# An antibody Fv against a HicA family toxin

The starting design is an antibody Fv that sits on the strands and a connecting loop of its target, a HicA family addiction module toxin from Lactobacillaceae. Every structure and outcome here is computed rather than measured.

Target sequence: MVEYNFKKLSKMAKTKGFEVVRIKGSHHQFLNKTTRELVTIPNHGNNPIAKGTAQKIIKALGYK

Starting design: VH: QITLKESGPTLVKPTQTLTLTCTFSGFSATTDGFEISWIRQPPGKALEWLASIFWNDDKVNNPSLKSRLTVTKDTSKNQVVLTMTNMDPVDTATYYCARIDFERFNQGGLDVWGQGTLVTVSS VL: DIQMTQSPSSLSTSVGDRVTITCRASQGIRKTLAWYQQKPGKAPKLLIYAASKLASGVASRFSGSGSGTDFTFTISSLQPEDVATYFCQQAFSMSSTFGQGTKLEIK

Folding the sequences together gives this model.
């Protein structure tokens, strides 16, 4: 079972060319300026992000 | 309420440099997460994207016009300025500025447009 | 550059009819496609963003679908005020491009 937290999803975002452009509360907004795609990743520290939310984020980043 | 308005000359002679200003209100030039684009439309023809500037001053020019275009942003005046060199009669068009707000329009819709300004290039 | 091929270039149909307009991208653009309405002498108005999401204040008879390279814009029941030219736009690459437009008229 693979668990995703903020650190892992942020690394995946950066690999795809996303960078943080705004932080609103726990929500970190990542923008890929080449593709003009914005993905929000919640920062719960080391706590896992819910599996459904993590899978939506992974798909939005362009994995799978 | 967010507005954009284009200003500049309506008549330009061939070889002259066109300078257009987009003045916006209802959001600040220091706000993160937006892009201002310049787009033109020759009479009766398709829209053509010219250049964009992002809130962090990153810039993109249409590669077919790259050497002719300069786009800058003046945050103190809430203005974006387009400069286009060596104007020719084929550059006669209505020129628009328009905005993408990435927070509201993920995956790129130009949600606010200026009214446009017709620029005629003629002797 | 990513080319956008829009079809048809013009369309004449009756009030109440279903209207379908398509755009094809020369390469995959995921869902980074918008649809605009433009009436003569006016700036374009955003109708659909992210291929399928309705912009604020836009009537529900307008819809969009598609992903990758093939995209469809639909008016479920044409109204007289829908007479306009419609454009698609990709914003997936740094160089954004527009379709050539579809002029929609009522018979």
């Amino acid at each position: 079972m693979v668990e995703y937290n903020f650190k892992k999803l942020s690394k995946m975002a950066k690999t795809k060319g996303f960078e943080v452009v705004r932080i609103k509360g726990s929500h970190h907004q990542f923008l890929n300026k080449t593709t003009r795609e914005l993905v929000t990743i919640p920062n719960h520290g080391n706590n896992p992000i819910a599996k459904g939310t993590a899978q939506k984020i992974i798909k939005a980043l362009g994995y799978k | 309420q967010i507005t954009l308005k284009e200003s500049g000359p309506t008549l330009v002679k061939p070889t002259q440099t066109l300078t257009l200003t987009c003045t916006f209100s209802g959001f600040s030039a220091t706000t993160d997460g937006f892009e201002i684009s310049w787009i033109r439309q020759p009479p009766g023809k398709a829209l053509e994207w010219l250049a964009s500037i992002f809130w962090n001053d990153d810039k993109v020019n249409n590669p077919s016009l790259k050497s002719r275009l300069t786009v800058t942003k003046d945050t103190s005046k809430n203005q974006v300025v387009l400069t286009m060199t060596n104007m020719d009669p084929v550059d006669t068009a209505t020129y628009y500025c328009a905005r993408i707000d990435f927070e509201r329009f993920n995956q790129g819709g130009l949600d606010v447009w200026g009214q446009g300004t017709l620029v005629t290039v003629s002797s | 550059d990513i080319q956008m091929t829009q079809s048809p270039s013009s369309l004449s149909t009756s009030v109440g009819d279903r209207v379908t307009i398509t755009c094809r991208a020369s390469q995959g653009i995921r869902k980074t496609l918008a649809w605009y309405q433009q009436k003569p002498g006016k700036a374009p108005k955003l109708l659909i963003y992210a291929a399928s999401k309705l912009a604020s204040g836009v009537a529900s008879r307008f819809s969009g679908s598609g992903s990758g390279t093939d995209f469809t814009f639909t008016i479920s029941s044409l109204q007289p005020e829908d007479v306009a030219t419609y454009f698609c736009q990709q914003a997936f690459s740094m160089s954004s491009t527009f379709g050539q437009g579809t002029k929609l008229e009522i018979k």

Numbering is sequential along each chain. Binder residues carry VH or VL; all others belong to the target.

Target Arg36 lies between the chains, meeting VH Glu35, VH Phe102 and the CDR-L3 backbone. Around it, VH Glu103 pairs with target Arg22, VH Asp58 with target Lys33, and VL Arg30 with target Glu37. VH Trp55 covers target Val21 and Leu31.

## 1. Serine at VH 106

The variant under evaluation has serine in place of VH Asn106, and it is predicted to be a looser binder than the running best, here the starting design. This CDR-H3 asparagine rests against target Leu38 and hydrogen-bonds to its backbone. The variant has no reliable pose, but serine may be too short to do the same.

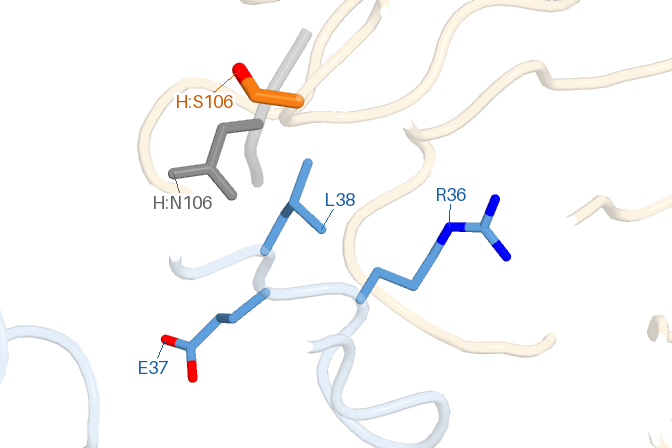
Serine in place of VH Asn106 near target Arg36, Glu37 and Leu38, with the old side chain gray, the new one orange and the target's residues blue. Dashes in these pictures mark polar contacts in a single prediction; the description keeps to bonds found in a majority of the models.

## 2. Isoleucine at VL 30

With isoleucine in place of VL Arg30, predicted affinity sinks below that of the running best. The arginine, in CDR-L1, forms a salt bridge with target Glu37. How the variant sits is uncertain, but an uncharged isoleucine cannot supply that pairing.

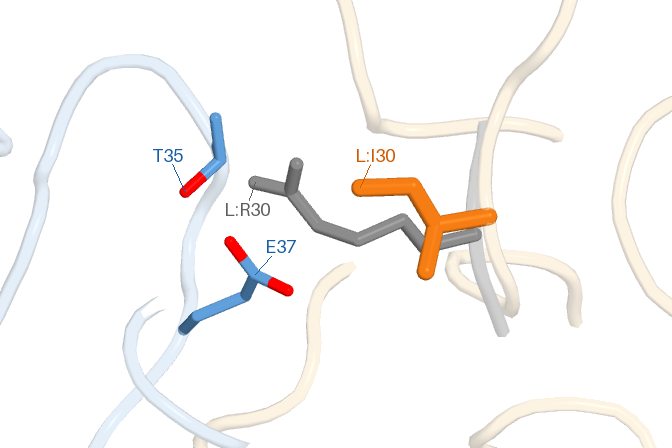
Isoleucine in place of VL Arg30, overlaid on the earlier pose with target Thr35 and Glu37.

## 3. Glutamate at VL 91, threonine at VL 92

Glutamate in place of VL Ala91, together with threonine in place of VL Phe92, looks like a step backward in predicted binding. In CDR-L3, the alanine's backbone hydrogen-bonds to target Arg36 and the phenylalanine lies against target Thr35. No dependable pose emerges. Either the added charge or the missing ring could be responsible.

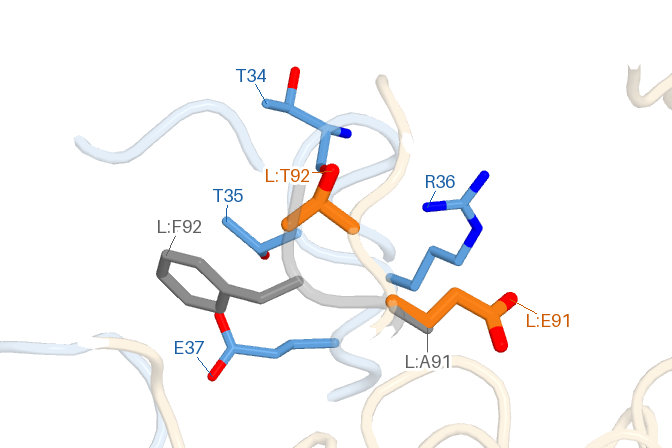
Glutamate in place of VL Ala91 and threonine in place of VL Phe92, overlaid on the earlier pose with target Thr34 through Glu37.

## 4. Asparagine at VH 55

The variant with asparagine in place of VH Trp55 is expected to associate with the target less readily than the running best. The CDR-H2 tryptophan covers target Val21 and Leu31. The new arrangement is unresolved, but a small polar amide is probably a poor match for this hydrophobic patch.

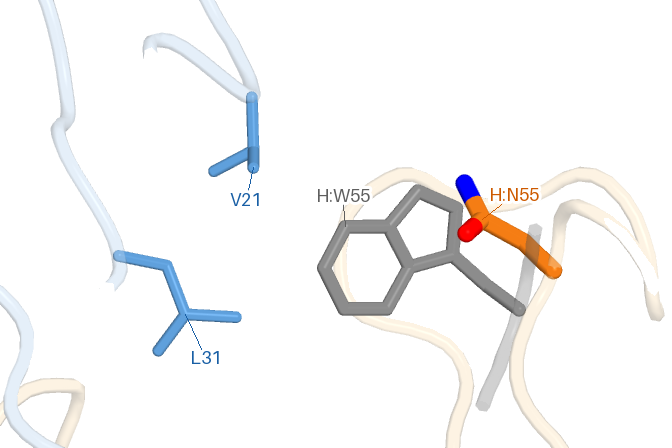
Asparagine in place of VH Trp55, overlaid on the earlier pose with target Val21 and Leu31.

## 5. Tryptophan at VH 35, aspartate at VH 103

This variant has tryptophan in place of VH Glu35 and aspartate in place of VH Glu103. It is predicted to bind more weakly than the running best. The glutamates form salt bridges with target Arg36 and Arg22, respectively. Tryptophan removes a charge and aspartate shortens a reach. Either may matter, and the variant cannot be placed reliably.

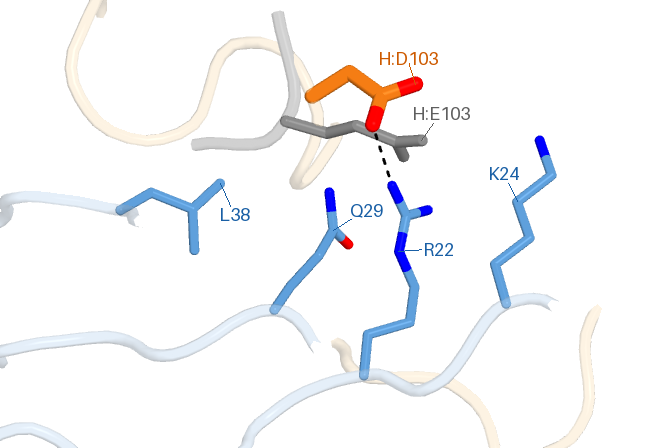
Aspartate in place of VH Glu103, with target Arg22, Lys24, Gln29 and Leu38.

## 6. Histidine at VL 91

Histidine in place of VL Ala91 gives a binder modelled as about as tight as the running best. The ring leans on target Arg36, replacing the alanine's backbone hydrogen bond, while VL Met94 loses its backbone hydrogen bond with target Thr34. Gains and losses may cancel, and the edit is not kept.

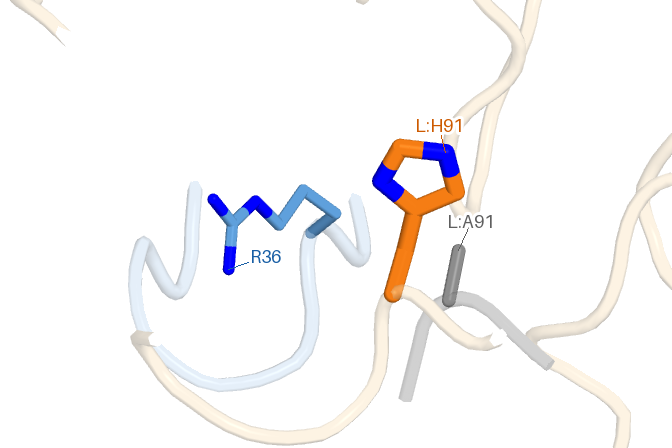
Histidine in place of VL Ala91, with target Arg36.

## 7. Serine at VH 108

With serine in place of VH Gly108, computed affinity falls below that of the running best. This CDR-H3 glycine only grazes target Arg36, and the variant has no clear pose, so contacts do not explain the result. The loop may need glycine's small size or backbone freedom.

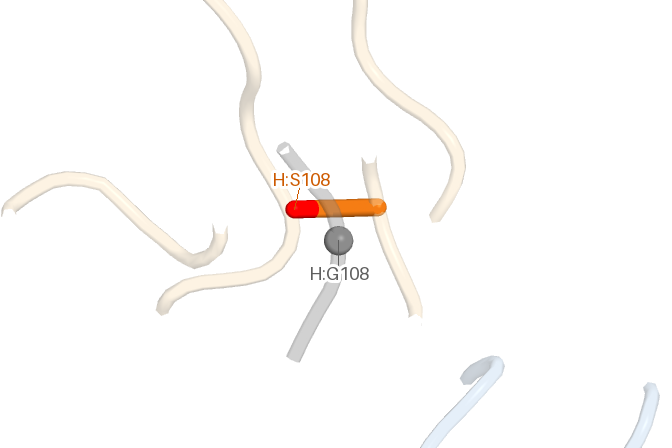
Serine in place of VH Gly108, with no target residue near enough to draw.

## 8. Tyrosine at VL 92

Tyrosine in place of VL Phe92 looks like a wash for predicted binding. Tyrosine lies against target Thr35 as phenylalanine does, suggesting that the shared ring does the work. VH Phe54 also picks up contact with target Leu31, without evident benefit. The starting design remains the running best.

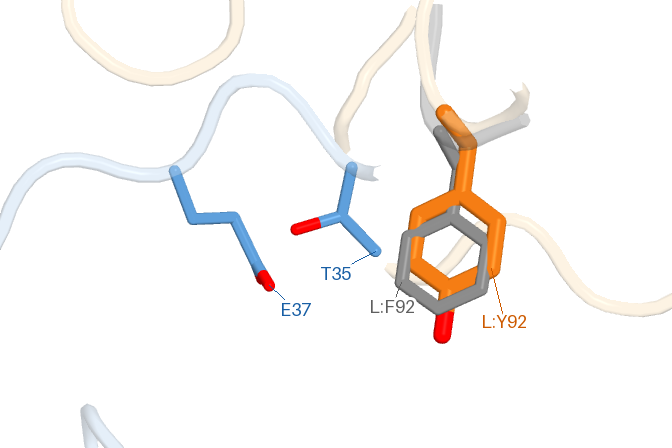
Tyrosine in place of VL Phe92, with target Thr35 and Glu37.

## 9. Asparagine at VL 32

With asparagine in place of VL Thr32, the Fv is predicted to associate more readily than the running best. The CDR-L1 threonine only brushes target Thr35 and Glu37. Asparagine hydrogen-bonds to the Thr35 backbone and to Glu37, and also rests against the latter.

The amide's longer reach seems to outweigh the backbone hydrogen bonds lost elsewhere, from VL Ala91 to target Arg36 and from VL Met94 to target Thr34. This variant becomes the running best.

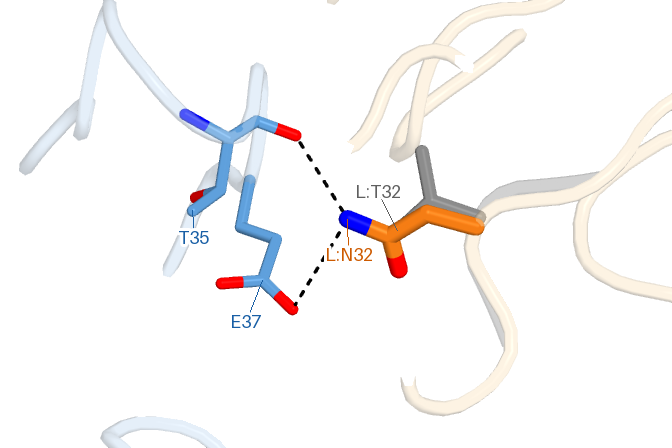
Asparagine in place of VL Thr32, with target Thr35 and Glu37.

## 10. Histidine at VL 92

The edit is histidine in place of VL Phe92. Modelled binding is weaker than for the running best, which now carries VL Asn32. Phenylalanine covers target Thr35, whereas the variant's placement is uncertain. A smaller, more polar ring may cover that threonine less well than phenylalanine or tyrosine does.

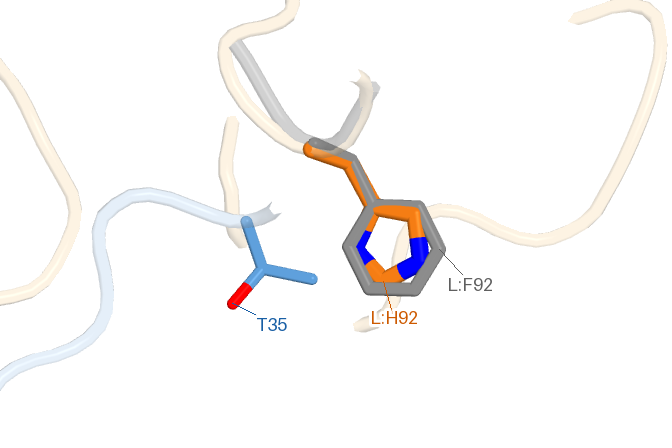
Histidine in place of VL Phe92, with target Thr35.

## 11. Aspartate at VL 92

Aspartate in place of VL Phe92 yields a binder predicted to be far looser than the running best. The ring against target Thr35 is gone, and no trustworthy pose results. Aspartate offers little nonpolar surface and is costly to strip of water, and nearby target Glu37 may repel it.

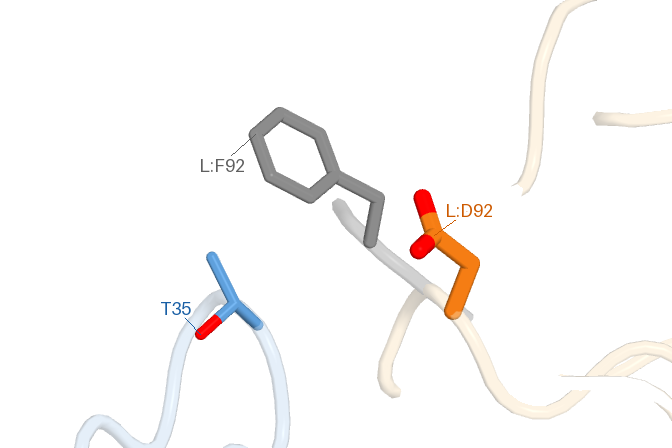
Aspartate in place of VL Phe92, with target Thr35.

## 12. Tyrosine at VH 54, aspartate at VH 106

With tyrosine in place of VH Phe54 and aspartate in place of VH Asn106, expected affinity drops far below that of the running best. The phenylalanine lies along target Lys33. The asparagine touches target Glu37 and Leu38 and hydrogen-bonds to the Leu38 backbone.

Aspartate would lose the amide's hydrogen-bond donor and set a negative charge beside target Glu37. That is a plausible cause, but the pose is unresolved and the tyrosine may share the blame.

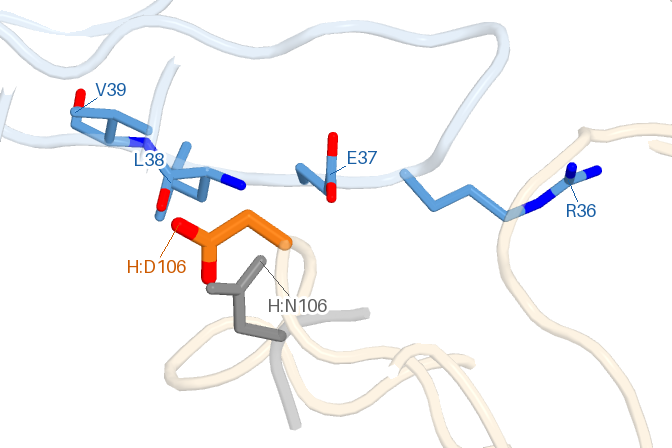
Aspartate in place of VH Asn106, overlaid on the earlier pose with target Arg36 through Val39.

## 13. Leucine at VH 33

Leucine in place of VH Gly33 looks like an improvement in predicted binding. The CDR-H1 glycine hardly reaches target Arg22, while leucine settles against both Val21 and Arg22, probably filling empty space over that strand. Elsewhere, VH Asn56 gains a hydrogen bond to target Lys33, as does VH Glu103 to target Gln29. The leucine joins VL Asn32 in the running best.

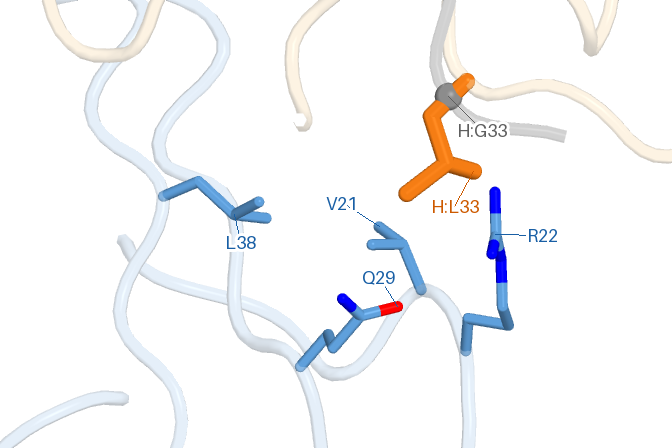
Leucine in place of VH Gly33, with target Val21, Arg22, Gln29 and Leu38.

## 14. Aspartate at VH 35, alanine at VH 52

The variant with aspartate in place of VH Glu35 and alanine in place of VH Ser52 is computed to associate far less readily than the running best. The glutamate forms a salt bridge with target Arg36, which the serine only skims. No firm pose is found. Aspartate may be too short to hold the bridge, though losing the serine hydroxyl could also contribute.

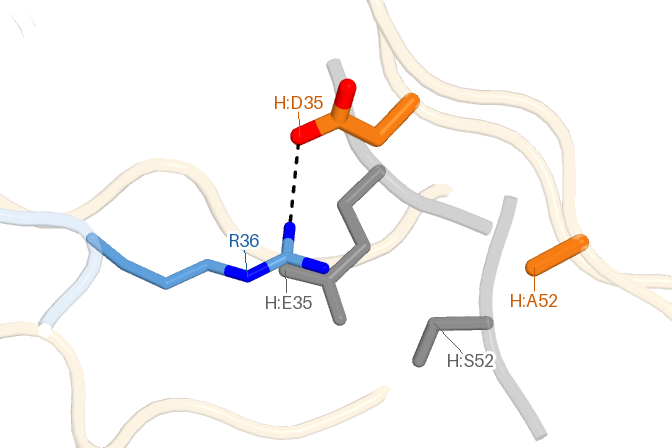
Aspartate in place of VH Glu35 and alanine in place of VH Ser52, with target Arg36.

## 15. Tyrosine at VL 92, revisited

Tyrosine in place of VL Phe92 returns, now alongside VL Asn32 and VH Leu33. The variant is predicted to bind about as strongly as the running best. Either ring rests on target Thr35, and the hydroxyl again appears to add little. Phenylalanine stays.

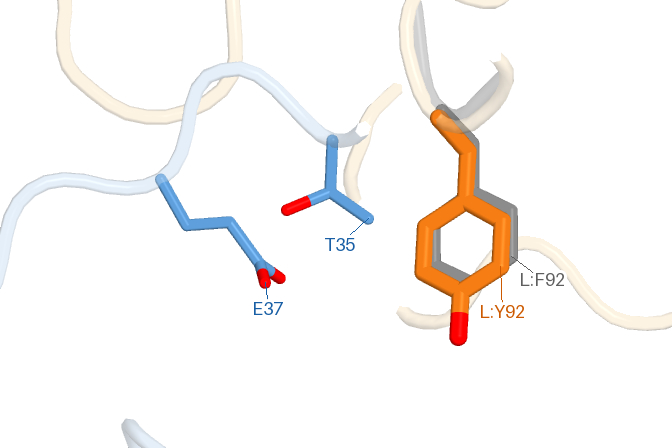
Tyrosine in place of VL Phe92, with target Thr35 and Glu37.

## 16. Aspartate at VH 31, threonine at VL 93

Aspartate in place of VH Thr31 and threonine in place of VL Ser93 give a binder expected to be about as tight as the running best. VH 31 loses its backbone hydrogen bond to target Arg22 and has no lasting contact, while VL 93 keeps its backbone hydrogen bond to target Arg36.

VH Asp32 gains a salt bridge with target Arg22, but VH Glu103 loses its hydrogen bond to target Gln29. These shifts may balance out, and neither edit is kept.

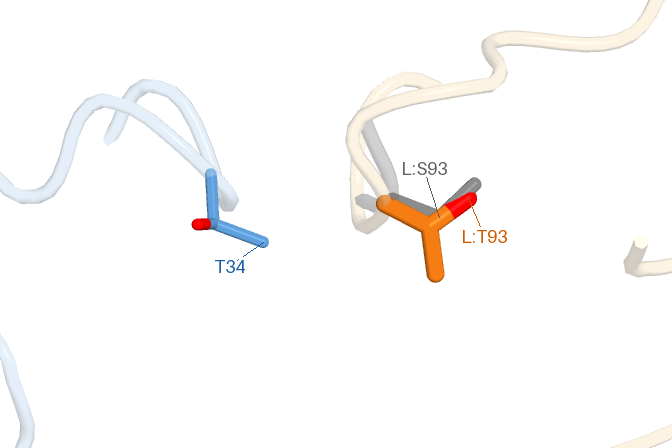
Threonine in place of VL Ser93, with target Thr34.

## 17. Leucine at VL 30

With leucine in place of VL Arg30, predicted affinity sinks far below that of the running best. Leucine cannot reproduce the arginine's salt bridge with target Glu37, and the variant has no convincing pose. Together with the isoleucine result, this suggests that the position needs arginine's charge or reach.

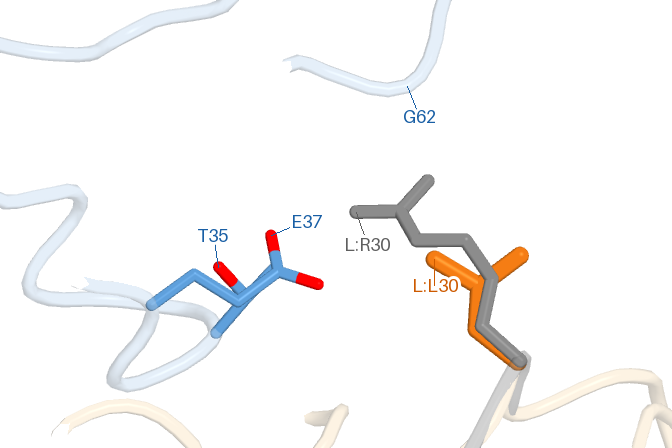
Leucine in place of VL Arg30, overlaid on the earlier pose with target Thr35, Glu37 and Gly62.

## 18. Aspartate at VH 56, leucine at VL 91

Aspartate in place of VH Asn56, together with leucine in place of VL Ala91, looks like a step forward in predicted binding. In CDR-H2, the hydrogen bond to target Lys33 becomes a salt bridge. In CDR-L3, the alanine makes only glancing contact with target Thr34, Thr35 and Arg36, whereas leucine presses against Arg36.

Charge pairing and closer packing could each help, but their shares cannot be separated. Both edits enter the running best.

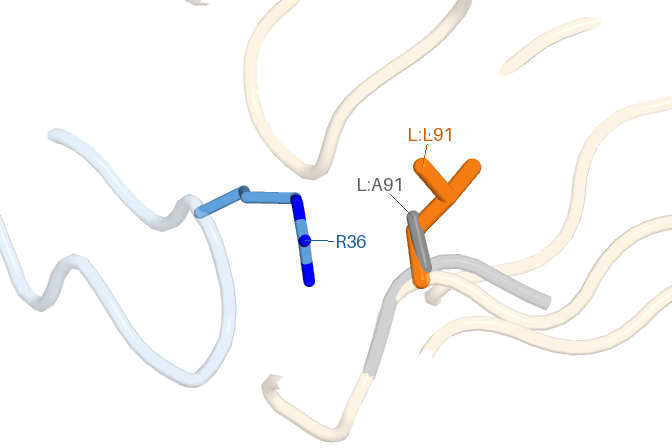
Leucine in place of VL Ala91, with target Arg36.

## The overall best design

Variant 18 is the overall best and is predicted to bind far better than the starting design. It differs from that design by VH Leu33, VH Asp56, VL Asn32 and VL Leu91.

Final design: VH: QITLKESGPTLVKPTQTLTLTCTFSGFSATTDLFEISWIRQPPGKALEWLASIFWDDDKVNNPSLKSRLTVTKDTSKNQVVLTMTNMDPVDTATYYCARIDFERFNQGGLDVWGQGTLVTVSS VL: DIQMTQSPSSLSTSVGDRVTITCRASQGIRKNLAWYQQKPGKAPKLLIYAASKLASGVASRFSGSGSGTDFTFTISSLQPEDVATYFCQQLFSMSSTFGQGTKLEIK

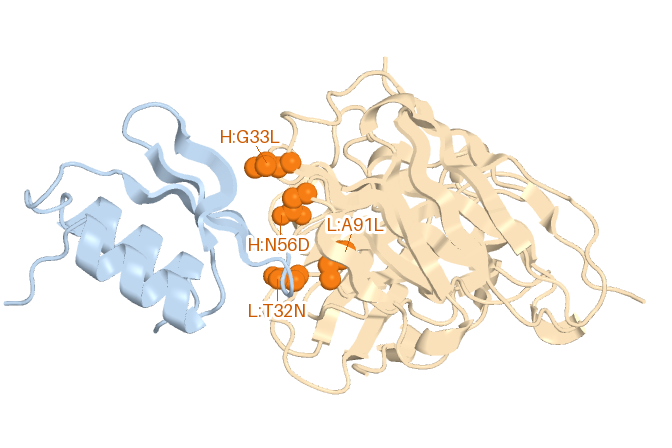
The whole final complex, with the target pale blue, the binder pale orange and the side chains that differ from the start as orange spheres.

## What this target wants from a binder

The predictions favor a binder that surrounds target Arg36, with glutamate at VH 35 for charge, VH Phe102 and VL Leu91 for packing, and backbone hydrogen bonds from CDR-L3 and VH Gln107. Opposite charges meet the nearby residues too: VH Asp56 and VH Asp58 at target Lys33, VH Glu103 at target Arg22 and Lys24, and VL Arg30 at target Glu37. The benefit of VH Asp56 and VL Leu91 is supported only as a pair.

They also favor bulky nonpolar side chains over the strands, with leucine at VH 33 against target Val21 and Arg22, and tryptophan at VH 55 across target Val21 and Leu31. Phenylalanine or tyrosine at VL 92 suits target Thr35. Neutral amides at VL 32 and VH 106 suit the target backbone at Thr35 and Leu38.

The predictions argue against aliphatic residues at VL 30, histidine or aspartate at VL 92, asparagine at VH 55, and serine at VH 106 or VH 108. Replacing VH Glu35 or putting an acid at VH 106 also looks unfavorable, although that evidence comes only from paired edits.